User: The target is an SCP2 domain-containing protein from a vascular plant: MEESKLKAARLLLQMRDHLATDAGKELAEKVGFVYQLNISPKKLGVDEEIFVVDLKKGAVSKGPYEGKPDATFTFTDDDFLAISSGKLNPQMAFIRGKLKIKGSISAAQKFTPDIFPKPSKL

The starting binder is a nanobody: QVQLAESGGGLVQAGGSLRLSCAASGRTSSLNIMGWFRQAPGKERDFVAGIELSDGSTYYADSVKGRFTITRDNYKNTLYLQMDSLKPEDTAVYYCKGASFYVDDGRPYEVWGQGTLVTVSS

This is the structural model for those sequences.
């Protein structure tokens, strides 16, 4: 993750560290899904980096999931950050084509801004 | 299972106004969000305005804020775009789009209308 060119990698490192705390473990138990994130620096599908947020194990990693994630999200780096901070409504991102979704819709519905740590500087 | 039909396009002089309509038919209760998009010759299809059907929240592209207004008539299942202070740069084919992000056990749903041409002369 430190080798990533994406701004998303910083947020995902913070999430990884958060999942080690008691609050993060409770969050992981409540959500309990595996998410794959396909994140492109500027244009969808170009120079993608792949991350996994595994809320069954409480882990965050780089690289494709070995198996079938419960949901896969595809967006740009800036759009991921805007969604995770609540600046971009996920439904609006979806209709605009800024967010692509594959897999379980019930799992996708639980992937909300509330699962990300909320430091004032993000 | 949803059909969208746009109307109200035409030729108008700069500074003028036009109102576009998008009639929705079929299983319209399956939609969560609707929006207007436009495509100028040689350009990609761009977001113009959107409305979340559950609470009426509206969203606008920066280029149209203060000039365009999106509304919906729930009885007629019709989406409107009031376009005021039109500029030649607004010349495009305007498309209505409906979508649902939160369909249980289903894939996300999207549907487009056929488009209606708006030409703004200088």
């Amino acid at each position: 993750m430190e080798e990533s060119k994406l701004k998303a990698a910083r947020l995902l490192l913070q999430m990884r560290d958060h999942l080690a705390t008691d609050a993060g473990k409770e969050l992981a138990e409540k959500v309990g899904f595996v998410y794959q994130l396909n994140i492109s620096p500027k244009k969808l599908g170009v120079d993608e980096e792949i991350f996994v947020v595994d809320l069954k194990k409480g882990a965050v990693s780089k690289g494709p999931y070995e198996g079938k994630p419960d949901a896969t999200f595809t967006f740009t780096d800036d759009d991921f950050l805007a969604i995770s901070s609540g600046k971009l409504n996920p439904q609006m991102a979806f209709i605009r084509g800024k967010l692509k979704i594959k897999g379980s819709i019930s799992a996708a519905q639980k992937f909300t801004p509330d699962i990300f740590p909320k430091p004032s500087k993000l | 299972q949803v059909q969208l039909a746009e109307s109200g396009g035409g030729l108008v002089q700069a500074g003028g106004s036009l109102r576009l309509s998008c009639a929705a038919s079929g299983r319209t209760s399956s939609l969560n969000i609707m929006g207007w998009f436009r495509q100028a010759p040689g350009k990609e299809r761009d977001f113009v305005a959107g409305i979340e059907l559950s609470d009426g929240s509206t969203y606008y592209a920066d280029s149209v804020k203060g000039r365009f207004t999106i509304t919906r008539d729930n009885y007629k299942n019709t989406l409107y775009l009031q376009m005021d202070s039109l500029k030649p740069e607004d010349t495009a084919v305007y498309y209505c789009k409906g979508a649902s992000f939160y369909v249980d056990d289903g894939r996300p749903y999207e549907v487009w209308g056929q488009g209606t041409l708006v030409t703004v002369s200088s």

Where do they meet?

Expert: Mainly at a target helix bearing Gln91, Met92, Phe94, Ile95 and Arg96, with Asn89, Ile101 and the stretch from Gly103 to Ser106 nearby. Numbering is sequential along each chain, not an antibody scheme. All structures and binding changes here come from computational prediction, not laboratory measurement.

User: What do G50T and G106A do to the nanobody?

Expert: They are expected to reduce affinity. Gly50 in CDR2 grazes target Met92, and Gly106 in CDR3 grazes target Ile105. The variant has no reliable docked structure, so crowding is only a guess.

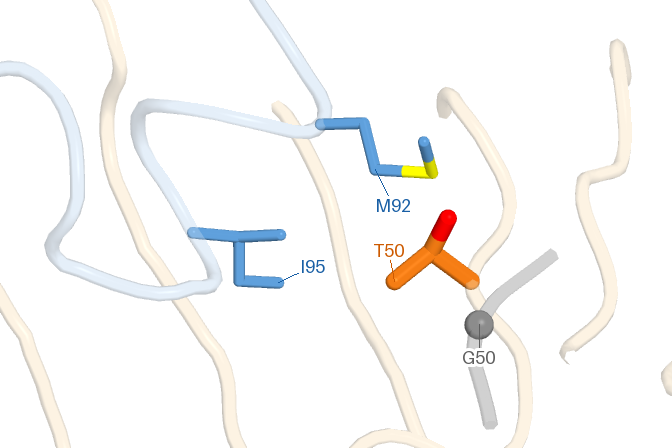
G50T near target Met92 and Ile95, with the old side chain gray, the new one orange and target residues blue. Here and below, any dashes link polar atoms that lie close in one sampled model; the text goes by what most predictions agree on, which may be fewer bonds.

User: And I33M, E52A and A99F?

Expert: Expect a large reduction in affinity. Ile33 in CDR1 rests against target Gln91, Met92 and Ile95, Ala99 in CDR3 against Phe94 and Ile95, and Glu52 in CDR2 is peripheral. Phenylalanine may be too bulky, but the variant cannot be placed reliably.

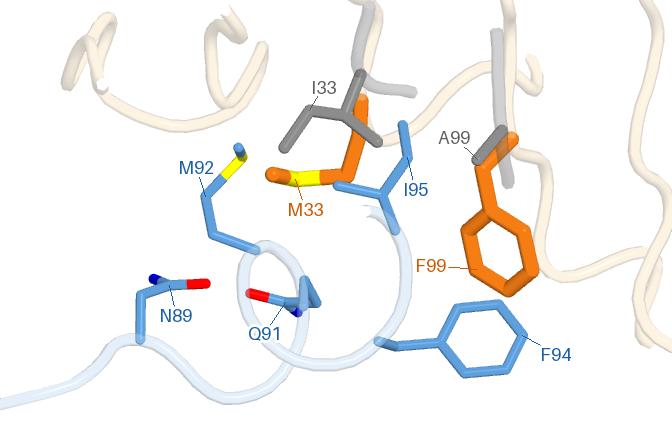
I33M and A99F with target Asn89, Gln91, Met92, Phe94 and Ile95.

User: What about E52I with E110L?

Expert: This step is expected to enhance affinity greatly. Glu52 only skims target Asn89 and Gln91, whereas Ile52 nestles against Gln91 and Met92, as binder Ile33 and Phe47 release Met92. In CDR3, Leu110 meets target Phe94 as Glu110 does, but without a charge. Hydrocarbon side chains probably suit these greasy partners better. Both changes enter the parent sequence.

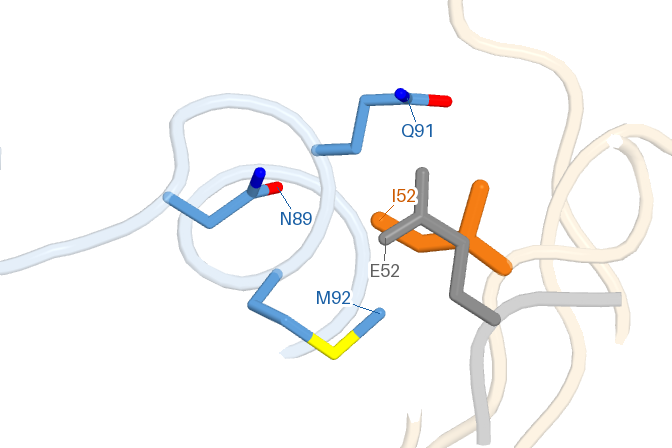
E52I with target Asn89, Gln91 and Met92.

User: Next, G35R, I51V and P108Y?

Expert: Affinity is expected to fall sharply. Gly35 in CDR1 and Ile51 in CDR2 lightly touch target Ile95 and Met92 respectively, while Pro108 in CDR3 lies against target Phe94 and Ile101. Arginine and tyrosine may not fit, though no dependable structure emerges to show it.

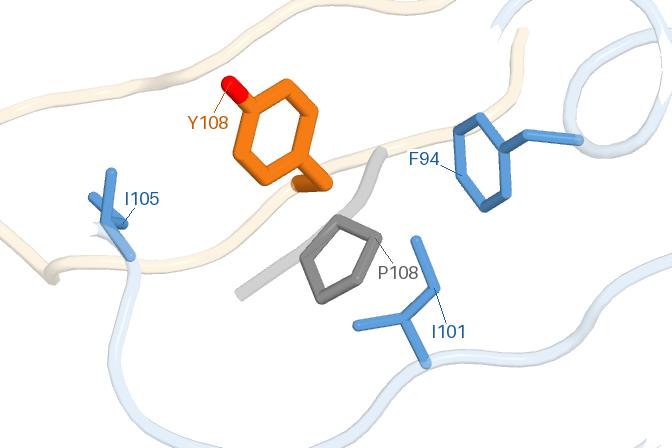
P108Y, overlaid on the parent's pose, with target Phe94, Ile101 and Ile105.

User: How about I33N, F101V and P108L?

Expert: They are expected to reduce affinity. Asn33 hydrogen-bonds to the backbone of target Gln91, and Leu108 adds target Ile105. But binder Phe101, in CDR3, covers target Pro90, Gln91, Phe94, Leu99 and Ile101, while valine holds none steadily. Binder Tyr102 also loses contacts. These losses plausibly outweigh the gains.

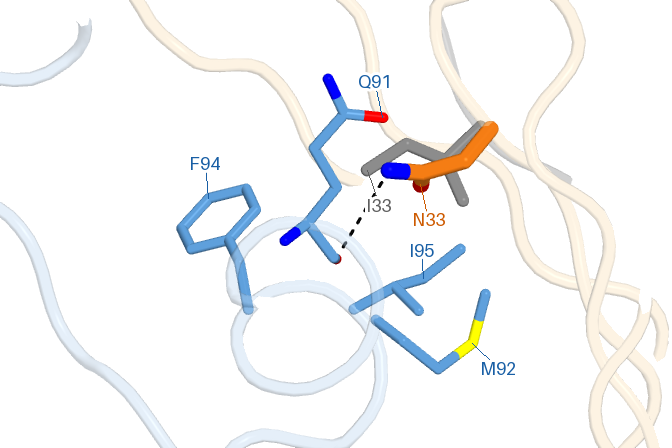
I33N with target Gln91, Met92, Phe94 and Ile95.

User: Y59D alone?

Expert: It is expected to reduce affinity. Tyr59 in CDR2 leans on target Asn89 and Met92. Aspartate keeps Met92 and forms a salt bridge with target Arg96, but framework Phe37 loses its contact with that arginine. The charge pair apparently cannot replace the aromatic packing.

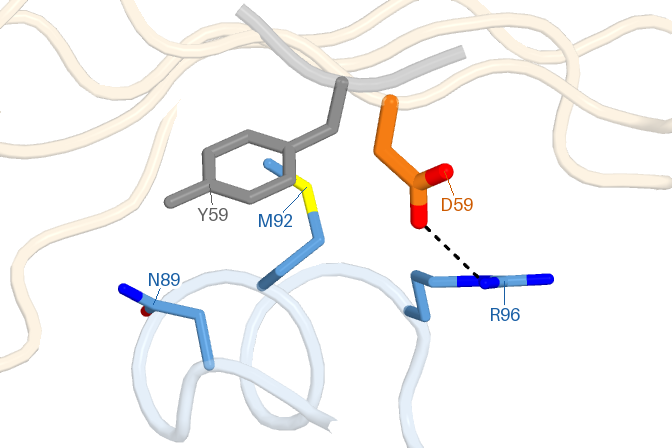
Y59D with target Asn89, Met92 and Arg96.

User: And N32I?

Expert: This change is expected to enhance affinity. The CDR1 residue merely trades a faint contact with target Gln91 for one with Ile105, so the benefit seems indirect. Binder Phe101 leaves target Gln91 and Phe94 for Ile105, and binder Gly106 gains a backbone-to-backbone hydrogen bond with Ile105. Ile32 joins the parent sequence.

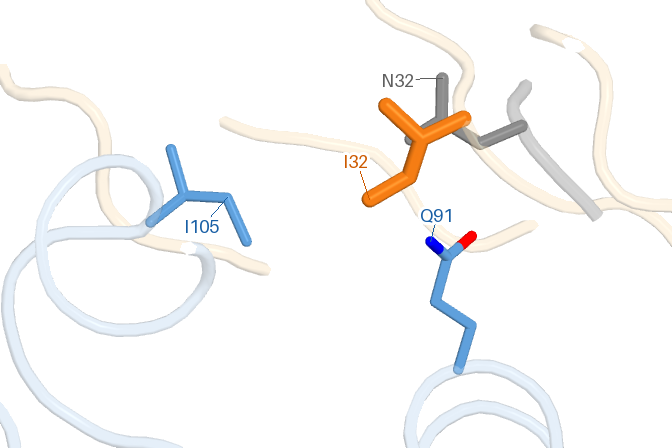
N32I with target Gln91 and Ile105.

User: What if L110E restores the glutamate?

Expert: A large reduction in affinity is expected. Leu110 now touches target Phe94 and Ile95, while glutamate reaches only Phe94. Binder Ile52 loses target Met92, and Gly106 loses its backbone bond. This single change shows that leucine matters here, probably because a carboxylate is costly against a hydrophobic surface.

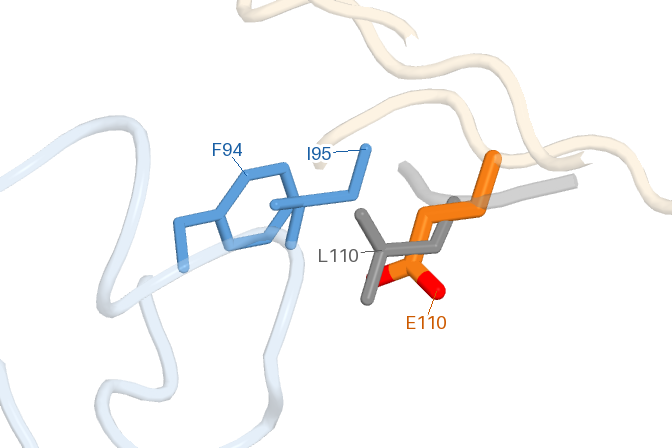
L110E with target Phe94 and Ile95.

User: G106D with R107E?

Expert: The pair is expected to reduce affinity. Asp106 forms a salt bridge with target Lys68, and its backbone bond moves from target Ile105 to Gly103. Arg107 in CDR3 brushes Gly103, but Glu107 has no lasting partner. The shifted loop may fit less well, though neither change is isolated.

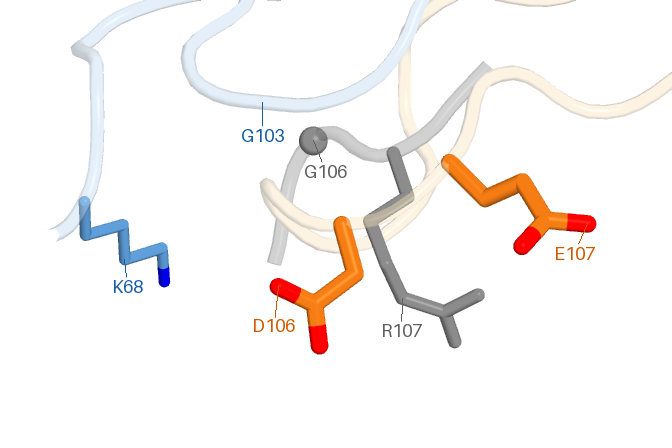
G106D and R107E with target Lys68 and Gly103, the old binder overlaid on the new pose.

User: And G106D with I33V and V103P?

Expert: Together they are expected to enhance affinity. Asp106 keeps the backbone bond with target Ile105 and adds hydrogen bonds to Ser104, Ser106 and the backbone of Ile105 and Ser106. Val33 retains target Gln91 and Ile95. Binder position 103, in CDR3, has no steady contact either way, though proline could stiffen the loop. The new bonds are a likely contributor, but credit goes to the trio, which enters the parent sequence.

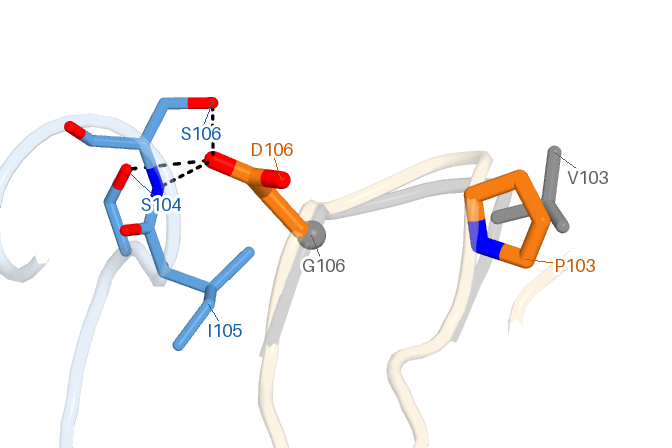
G106D and V103P with target Ser104, Ile105 and Ser106.

User: What follows from G35K, G98F and L110F?

Expert: Affinity is expected to drop steeply. Gly35 and CDR3's Gly98 both sit at the edge of target Ile95, and Leu110 rests on Phe94. All three replacements are larger and may overfill the space, but the predicted complex is too uncertain to tell.

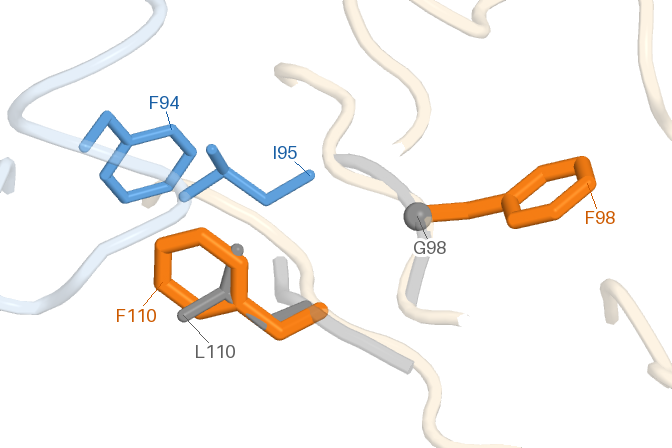
L110F and G98F, overlaid on the parent's pose, with target Phe94 and Ile95.

User: F101T with P108L?

Expert: This step is expected to reduce affinity. Threonine hardly reaches target Ile105, which binder Phe101 covers. Leu108 keeps target Phe94 and Ile105 but gives up proline's contact with target Ile101. Both changes seem to thin the hydrophobic packing.

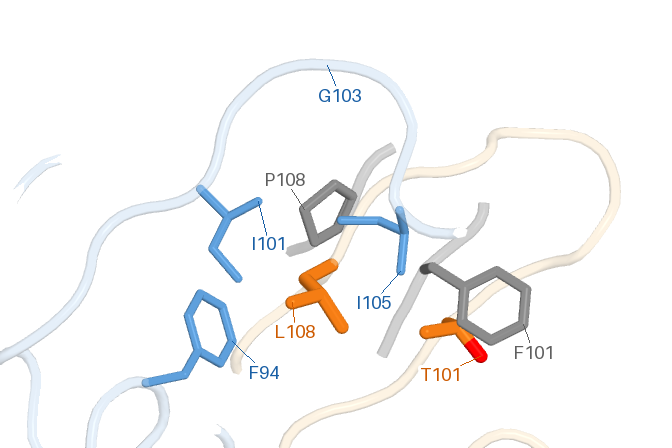
P108L and F101T with target Phe94, Ile101, Gly103 and Ile105.

User: G98S with F101L?

Expert: Reduced affinity is expected. Ser98 grazes target Ile95 as glycine does, and Leu101 still meets Ile105. However, Asp106 loses its hydrogen bonds to target Ser104 and the backbone of Ile105 and Ser106, suggesting that one or both changes unsettle CDR3.

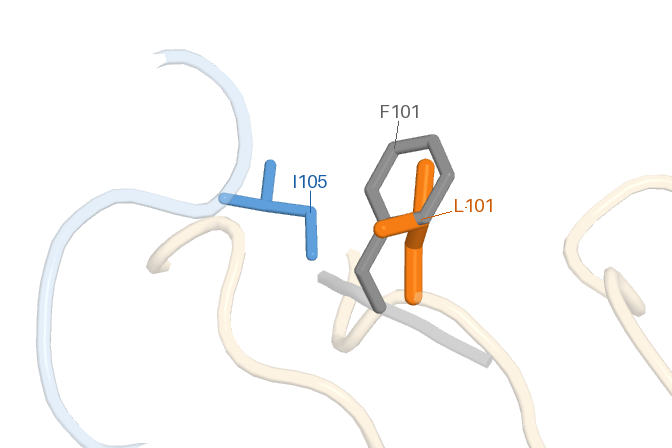
F101L with target Ile105.

User: R107Y by itself?

Expert: It is expected to reduce affinity. Tyrosine lies more fully against target Gly103 than arginine does, so the contacts don't explain this result.

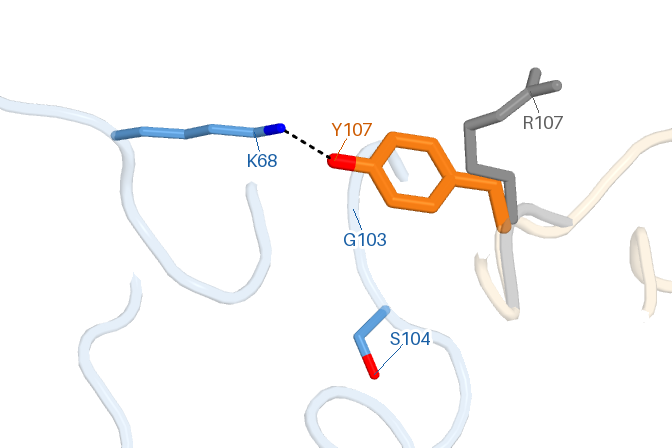
R107Y with target Lys68, Gly103 and Ser104.

User: G50S and D106E?

Expert: These are expected to reduce affinity. Ser50 makes fuller contact with target Met92, while binder Tyr59 loses Asn89. Glu106 keeps the backbone-to-backbone bond with target Ile105 and a bond to Ser106, but loses aspartate's other hydrogen bonds. Its extra carbon may misplace the carboxylate, though Ser50 could share the blame.

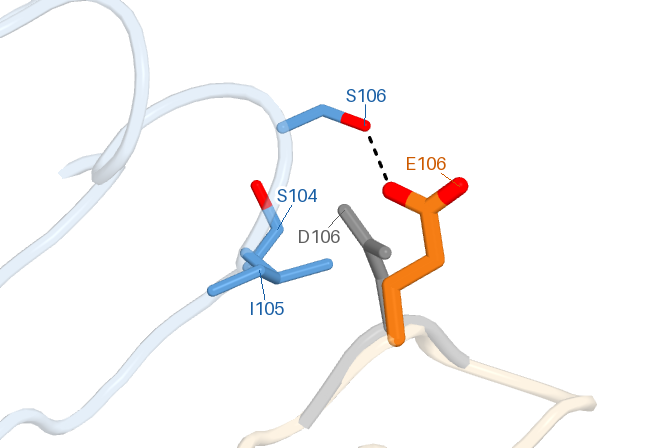
D106E with target Ser104, Ile105 and Ser106.

User: And I51L?

Expert: It is expected to leave affinity about the same. These similar side chains both make only marginal contact with target Met92. The parent sequence keeps Ile51.

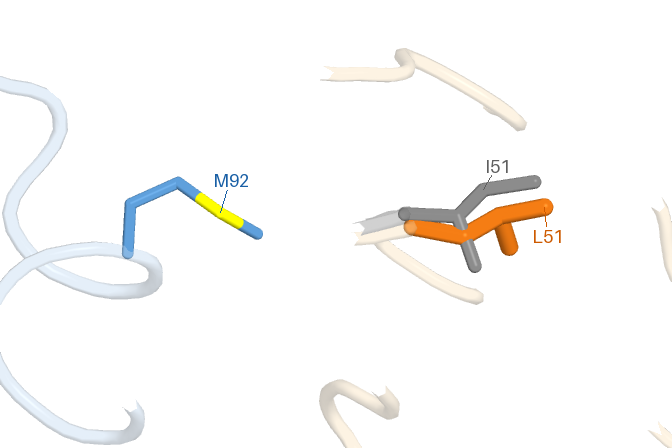
I51L with target Met92.

User: Which design comes out best?

Expert: The one carrying N32I, I33V, E52I, V103P, G106D and E110L. It has a confidently modelled interface and is expected to enhance affinity greatly over the start: QVQLAESGGGLVQAGGSLRLSCAASGRTSSLIVMGWFRQAPGKERDFVAGIILSDGSTYYADSVKGRFTITRDNYKNTLYLQMDSLKPEDTAVYYCKGASFYPDDDRPYLVWGQGTLVTVSS

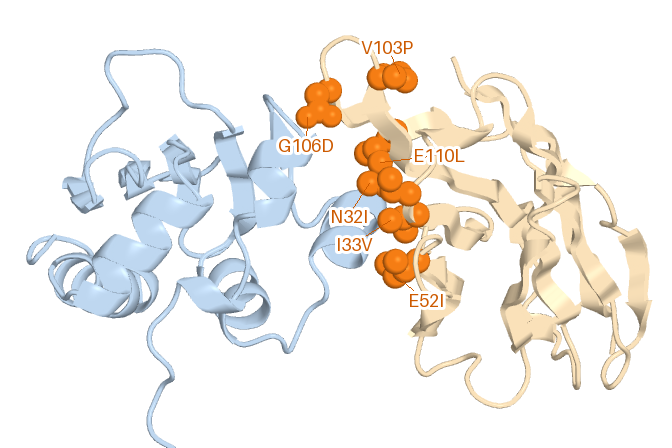
The final complex, with the target pale blue, the binder pale orange and side chains that differ from the start as orange spheres.

User: So what does this target want from a binder?

Expert: The predictions favor hydrophobic cover for its helix. Binder Val33 and Ile52 flank target Gln91, and aromatic Phe37, Phe47 and Tyr59 together cover Met92, Ile95 and Arg96. Binder Ala99, Pro108 and Leu110 surround target Phe94, while Lys97 hydrogen-bonds to the backbone of Ile95.

Around target Ile105, they favor an aromatic ring at binder position 101 and, in the context of Val33 and Pro103, a short acidic side chain at 106 that bonds to the target's serines and backbone. Isoleucine at binder position 32 seems to support this arrangement.

They disfavor glutamate at 110, aspartate at 59 and tyrosine at 107. Enlarging binder Gly35, Gly50, Gly98 or Ala99, or replacing Phe101 or Pro108, also looks risky, although those changes appear only in combinations. A new salt bridge is no guarantee either, since both steps that gain one are expected to reduce affinity.